Target, an arthropod NTF2-related export protein: MALNPSYEAIGKGFVQQYYALFDDPAQRPNLINMYNTESSFMTFEGLQIQGAIKIMEKLTSLSFQKINRIITAIDSQPMFDGGVLINVLGRLQADEDPPHAFSQTFVLKPLGQSFFCQHDIFRLGIHDTI

Starting minibinder: DELRRKLIEELASFLPGMGRALRELIERGASPEEIAEAAEAIARVYRRYVREAEREERRARARQ

Computed backbone of the complex, before any changes:
């Protein structure tokens, strides 16, 4: 499988769609459709979670009703298997919490004519003293 | 009635996706334990949304 020449557009589009669903609590559970039921893997602030259903349980357990998100960078790279590696930097303010820097890494894999999220790593910038 | 309608709308928005994911797990030959864990996770998600809907109803009534 060759490198996908559309990697930048695919990465940017995925990030826009992902956060459109995540940032709306009513739509957040629909993120389950972006993960594989058995093999998708998430590390959320160091907690390792496997499979779309458990990933969705984690994401819906977040008590975020109002989210202000600012994306400052989206970097995408093509992968040899036709996938797309994506790194996102920005700031996230949930509800009445203080705003925090965040980073999120996605690895998308091809599935027919579309993509699914095989890997997802999320970190808040509360680790700035390390 | 308003709470019930809101809850039904929220359940309609995410339960079909959860059901599809569970069906896919079964079809791919997941172990009985993996299937049980997935069903339990779905139940926990549902209960969380019910609790949130109940909190919203209580807050709305307190403002009356």

Every structure and every change in binding described here was predicted by computation, not measured.

## Round 1: positions 28 and 48

Were the binder to take on R28→L in helix 1 and R48→E in helix 2, the predicted result would be a loss of binding. Together these replacements removed two positive charges and added a negative one. Neither the starting design nor the variant had a reliable docked position, so no contact could be blamed. The starting design remained the incumbent, the best so far.

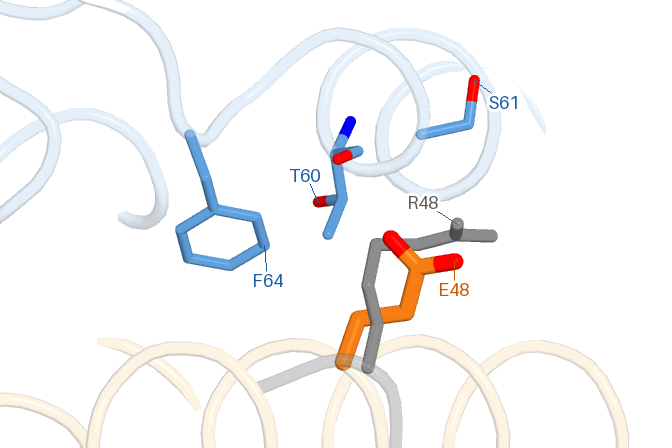
R48→E near target T60, S61 and F64, with the old side chain in gray, the new one in orange and target residues in blue. These views use one predicted model apiece and draw its polar contacts as dashes; the description keeps to bonds found in a majority of the models.

## Round 2: position 28

Against the incumbent, R28→K was predicted to leave binding about the same. Lysine preserved the positive charge and lay against target E38, a plausible acidic partner, whereas the arginine's placement had been uncertain. The replacement was not kept.

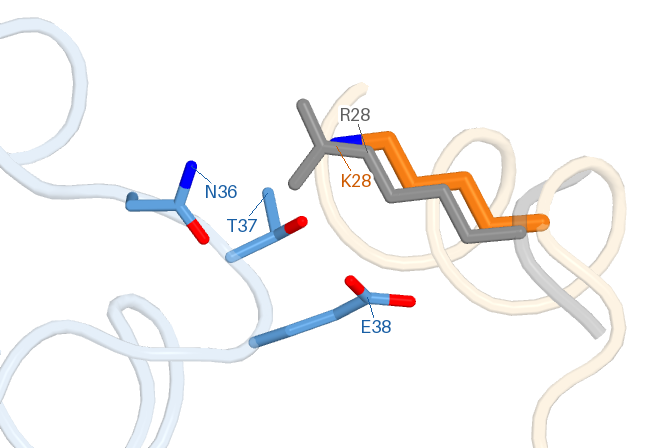
R28→K near target N36, T37 and E38.

## Round 3: positions 42 and 44

I42→M with R44→N weakened predicted binding to the target. Helix 2 exchanged a branched hydrophobic side chain for a flexible one, and a long cation for a short amide. Docking remained uncertain, and the two effects could not be separated.

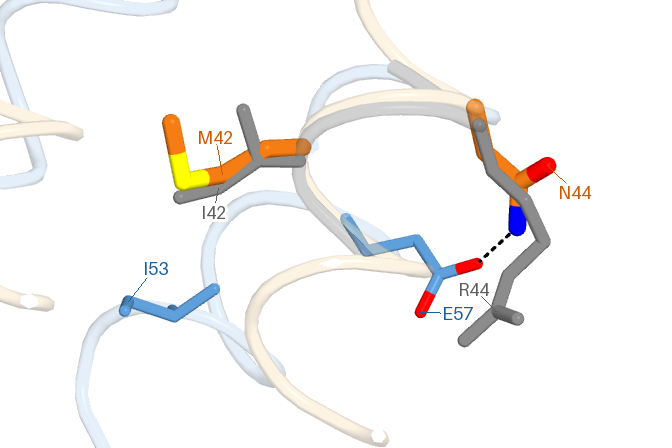
R44→N and I42→M near target I53 and E57.

## Round 4: position 24

Had the binder adopted E24→F, the expected result would have been weaker binding. An aromatic ring replaced a carboxylate on helix 1, but neither design offered dependable contacts to explain the loss.

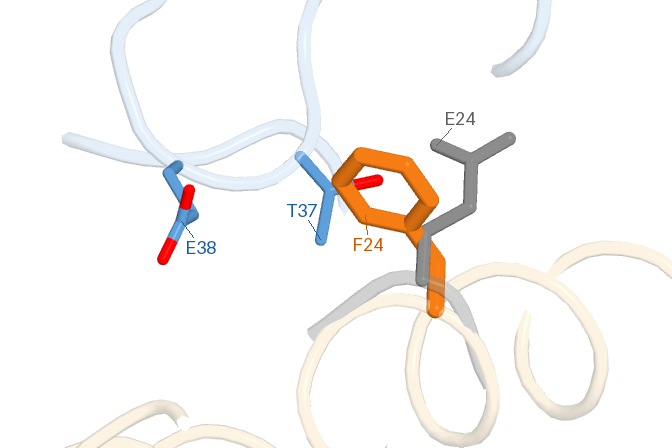
E24→F near target T37 and E38.

## Round 5: position 22

Compared with the incumbent, L22→M was predicted to make a poorer binder. With no settled interface to inspect, one could only infer that leucine's branched shape suited this helix 1 site better than methionine's flexible chain.

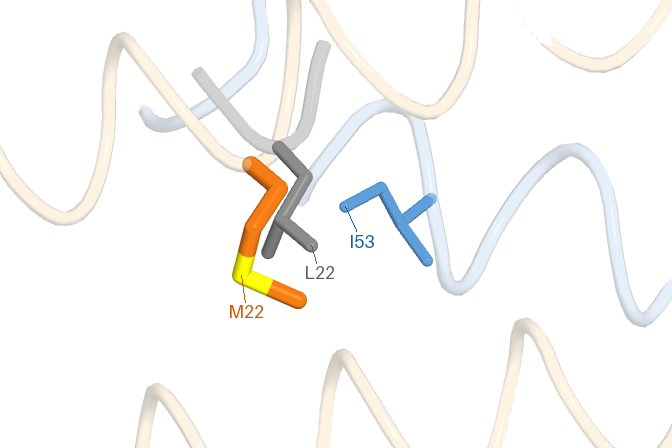
L22→M near target I53.

## Round 6: position 52

E52→S left computed binding essentially unchanged. Removing this charge from helix 2 did not resolve where the binder sat, and the incumbent stayed.

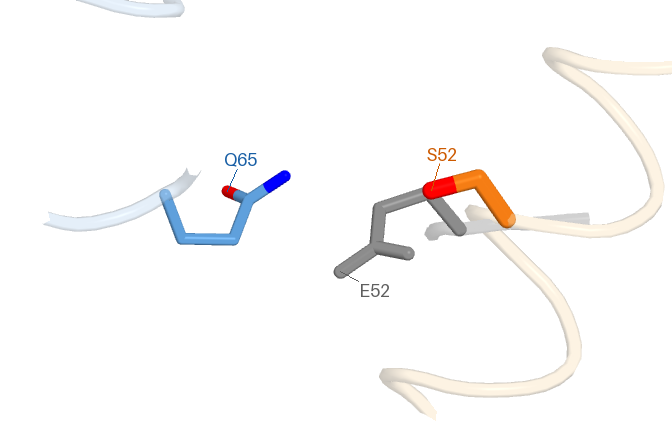
E52→S near target Q65.

## Round 7: positions 38 and 52

Were the binder to carry A38→E and E52→Y, the modelled result would be reduced binding. Both replacements enlarged side chains on helix 2, one adding a charge and the other removing one. The complex remained too uncertain to implicate either.

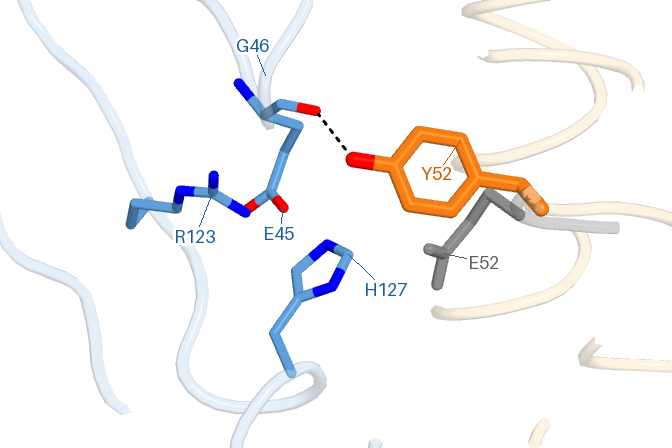
E52→Y near target E45, G46, R123 and H127, with the old binder laid onto the new pose.

## Round 8: position 52

Against the incumbent, E52→N was predicted to give a roughly equal binder, and it was not kept. The asparagine made no persistent contact with the target. Together with the serine result, this suggested that the charge at binder position 52 mattered little.

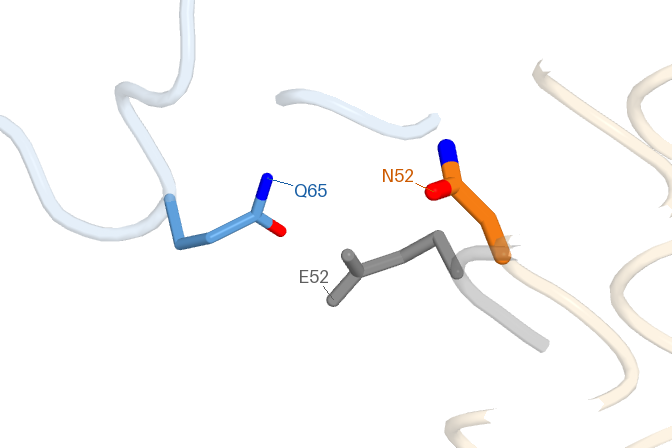
E52→N near target Q65.

## Round 9: positions 37 and 44

E37→K with R44→Y weakened predicted binding. Helix 2 had one charge reversed and another replaced by an aromatic ring, again without a trustworthy docking. Both variants lacking binder R44 had now fared worse, though each carried a second replacement.

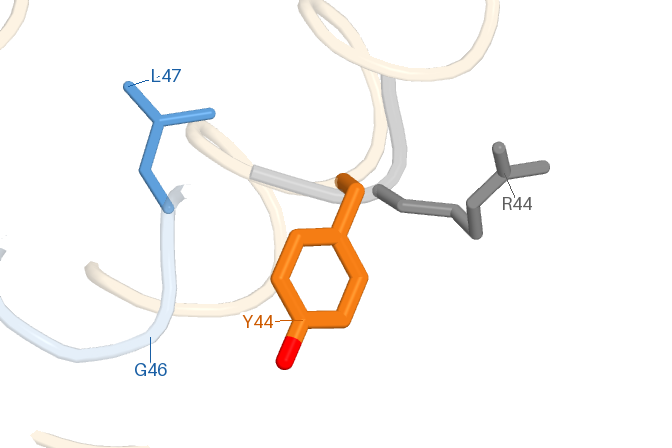
R44→Y near target G46 and L47, with the old binder laid onto the new pose.

## Round 10: position 38

Had the binder taken on A38→V, the computed result would have been a loss of binding. No reliable contacts were available to explain it. Since the earlier variant with glutamate here had also lost ground, this helix 2 site may have had room only for a small side chain.

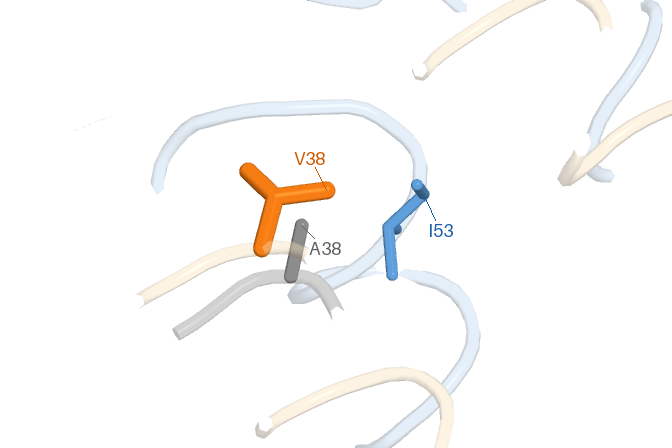
A38→V near target I53.

## Round 11: position 16

Set against the incumbent, P16→V was predicted to make a far better binder. The complex now had a credible arrangement, yet V16 itself made no lasting contact with the target, so the benefit was probably structural. Proline lacks the backbone NH needed for a helical hydrogen bond and can bend a helix. Valine restored that donor and may have let helix 1 present its binding face properly. This variant became the incumbent.

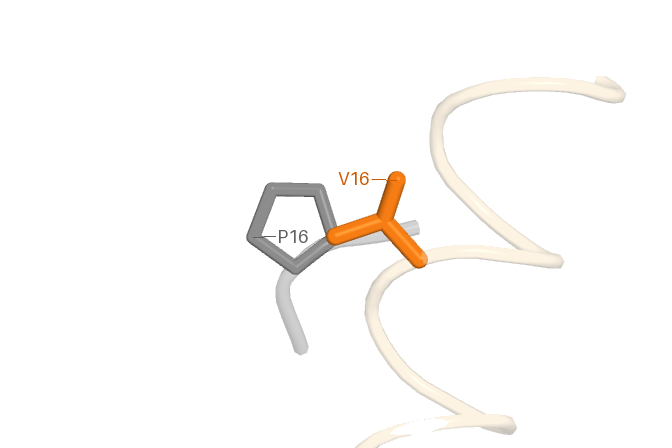
P16→V, with no target residue close enough to be drawn.

## Round 12: positions 45 and 48

V45→I with R48→N greatly weakened predicted binding. In the incumbent, binder V45 rested against target E57, and binder R48 against target T60 and S61. The variant could no longer be placed with confidence. Isoleucine may have crowded a close fit, or asparagine may have been too short to reach the target helix. The incumbent stayed.

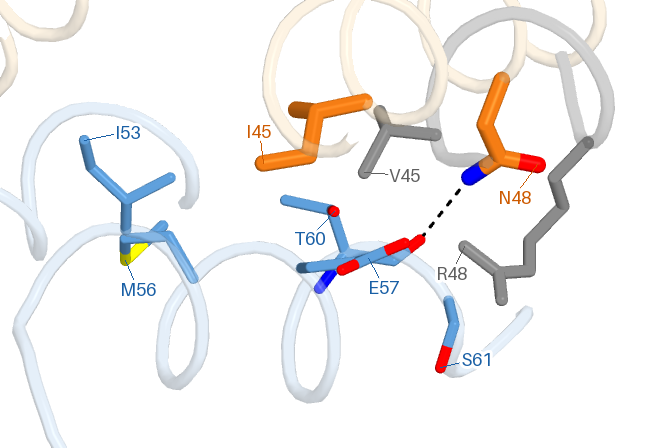
V45→I and R48→N near target I53, M56, E57, T60 and S61.

## Round 13: positions 22 and 45

Were the binder to receive L22→M and V45→A, the expected result would be a large loss of binding. Binder L22 had only grazed target I53, while binder V45 had packed against target E57, and the variant lost its defined docking. Alanine may have left a gap, but L22→M had already been unfavorable alone, so the loss could not be assigned to position 45.

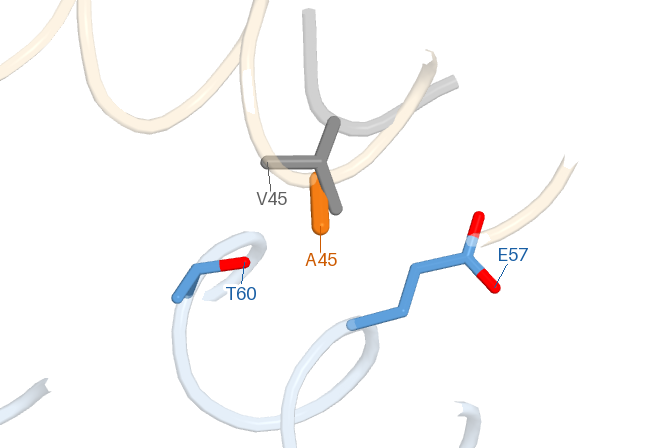
V45→A near target E57 and T60.

## Round 14: positions 10 and 34

Against the incumbent, E10→Q with E34→T was predicted to yield a better binder. On helix 1, E10 had simply packed against target P25, whereas Q10 formed a hydrogen bond to the backbone of that loop residue. Glutamine's amide can donate to a backbone carbonyl, which a charged glutamate cannot. Position 34, on helix 2, had no stable target contact before or after.

The gain came although binder M18 lost its packing on target I53 and binder R28 lost its salt bridge to target E38. The new hydrogen bond was a plausible cause, but neither replacement was tested alone. Both were carried forward.

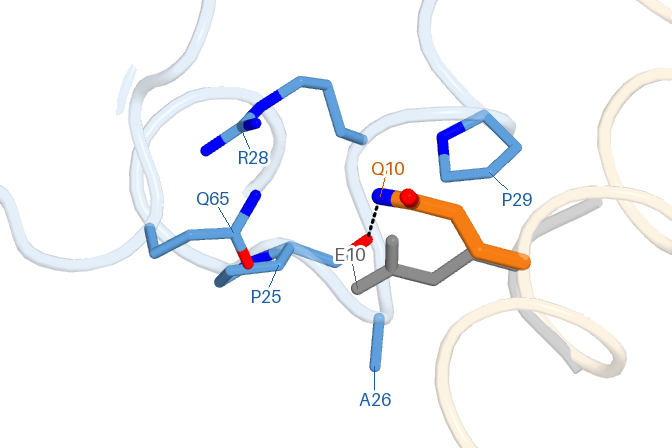
E10→Q near target P25, A26, R28, P29 and Q65.

## Round 15: positions 24 and 41

E24→N with A41→R sharply weakened modelled binding. Binder E24 had lain against target T37 and binder A41 against target E57, and the variant had no dependable docked position. Arginine might seem a natural partner for E57, but a site where alanine already touched the target probably had little room for it. Shortening and neutralizing residue 24 could also have contributed. The pair was discarded.

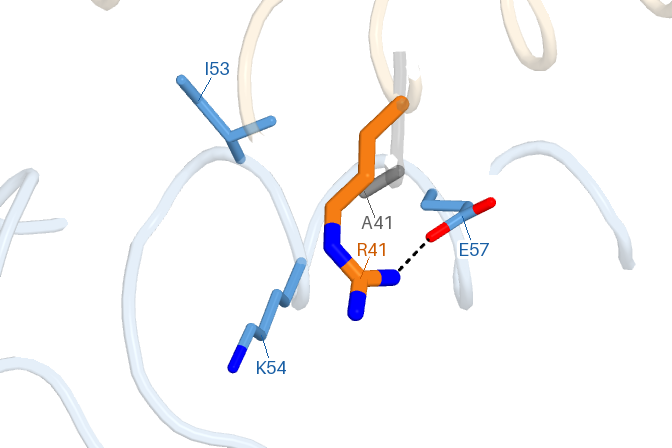
A41→R near target I53, K54 and E57.

## Round 16: positions 24 and 48

Had the binder acquired E24→D and R48→K, the predicted result would have been much weaker binding. Both charges were preserved, yet the docking became uncertain. Binder E24 had touched target T37, while binder R48 had formed a hydrogen bond to target T60 and packed on S61. Aspartate is shorter than glutamate, and lysine lacks arginine's broad guanidinium group, so reach or geometry apparently mattered at one or both sites. The incumbent stayed.

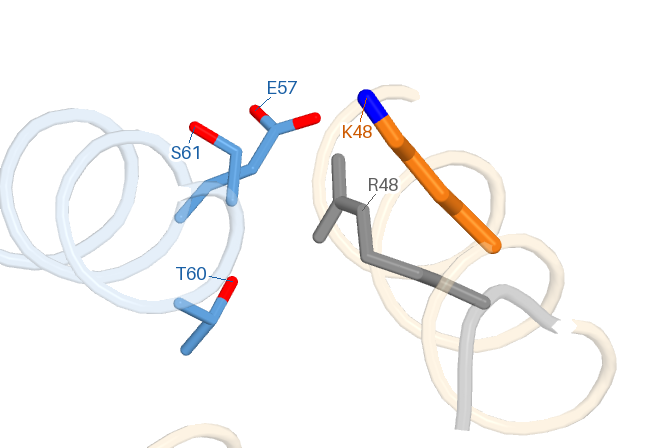
R48→K near target E57, T60 and S61, with the variant laid onto the earlier design's pose.

## Round 17: position 53

Relative to the incumbent, A53→V was predicted to make a better binder. Neither side chain at this helix 2 site held a steady target contact, but the interface shifted elsewhere. Binder L11 gained packing on target T60, binder F14 on target L59, and binder M18 once more on target I53.

In exchange, binder R44 lost packing on target E57, though it formed a salt bridge with it in the new model. Binder R48 lost its S61 contact and its earlier hydrogen bond to T60, and was now bonded to the T60 backbone. Valine may have adjusted how the binder's helices sat together, favoring hydrophobic contact along helix 1. The replacement was kept.

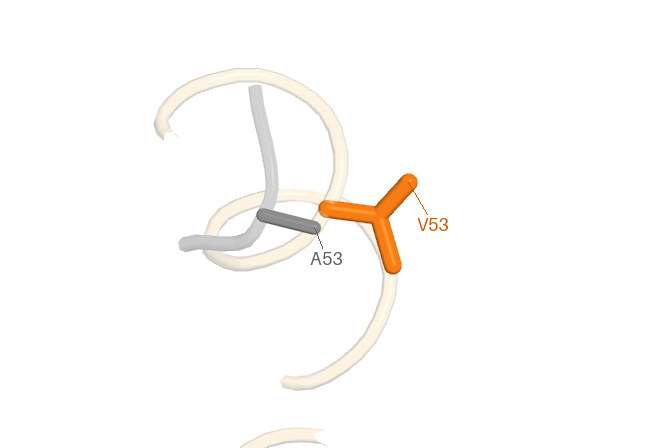
A53→V, with the old binder laid onto the new pose and no target residue close enough to be drawn.

## What the predictions favored

The best design combined E10→Q, P16→V, E34→T and A53→V, with a confidently modelled interface and far better predicted binding than the start.

Final minibinder: DELRRKLIEQLASFLVGMGRALRELIERGASPETIAEAAEAIARVYRRYVREVEREERRARARQ

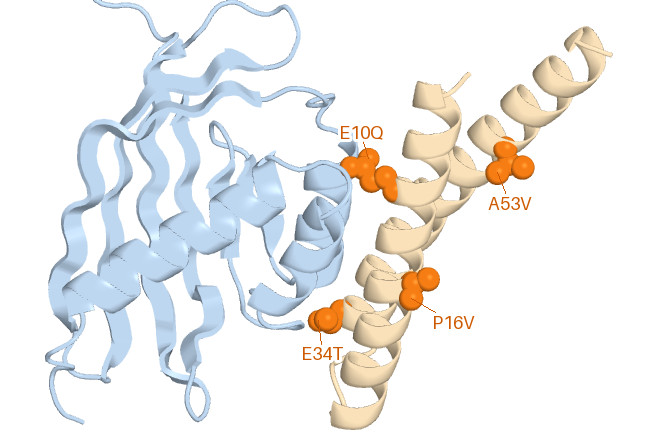
The whole final complex, with the target in pale blue, the binder in pale orange and the side chains that differ from the start as orange spheres.

The predictions favored a hydrophobic face against the target helix running through I53 to T60. Binder F14 lay on target R28, P29, M56, L59 and T60, and binder M18 on target I53, M56 and E57. Binder A21, A38 and I42 surrounded target I53, while binder L11 met T60, A41 met E57, and V45 touched both. Small side chains appeared to suit binder positions 38 and 41, and valine position 45.

Around this core, the models favored polar groups with suitable reach. Binder Q10 and R48 formed hydrogen bonds to the backbones of target P25 and T60, respectively. Binder E37 made a salt bridge with target K54, and binder R44 with target E57. Binder Q10 and S13 also packed on target P29, and binder E24 and L25 rested on the target loop at T37.

The predictions argued against proline at binder position 16, methionine at 22, phenylalanine at 24 and added bulk at 38. Less certainly, because the replacements came in pairs, they discouraged enlarging A41, resizing V45, shortening E24 or replacing R44 or R48. They also favored valine at 16 and 53, where side chains with no steady target contact seemed to help by shaping the binder itself.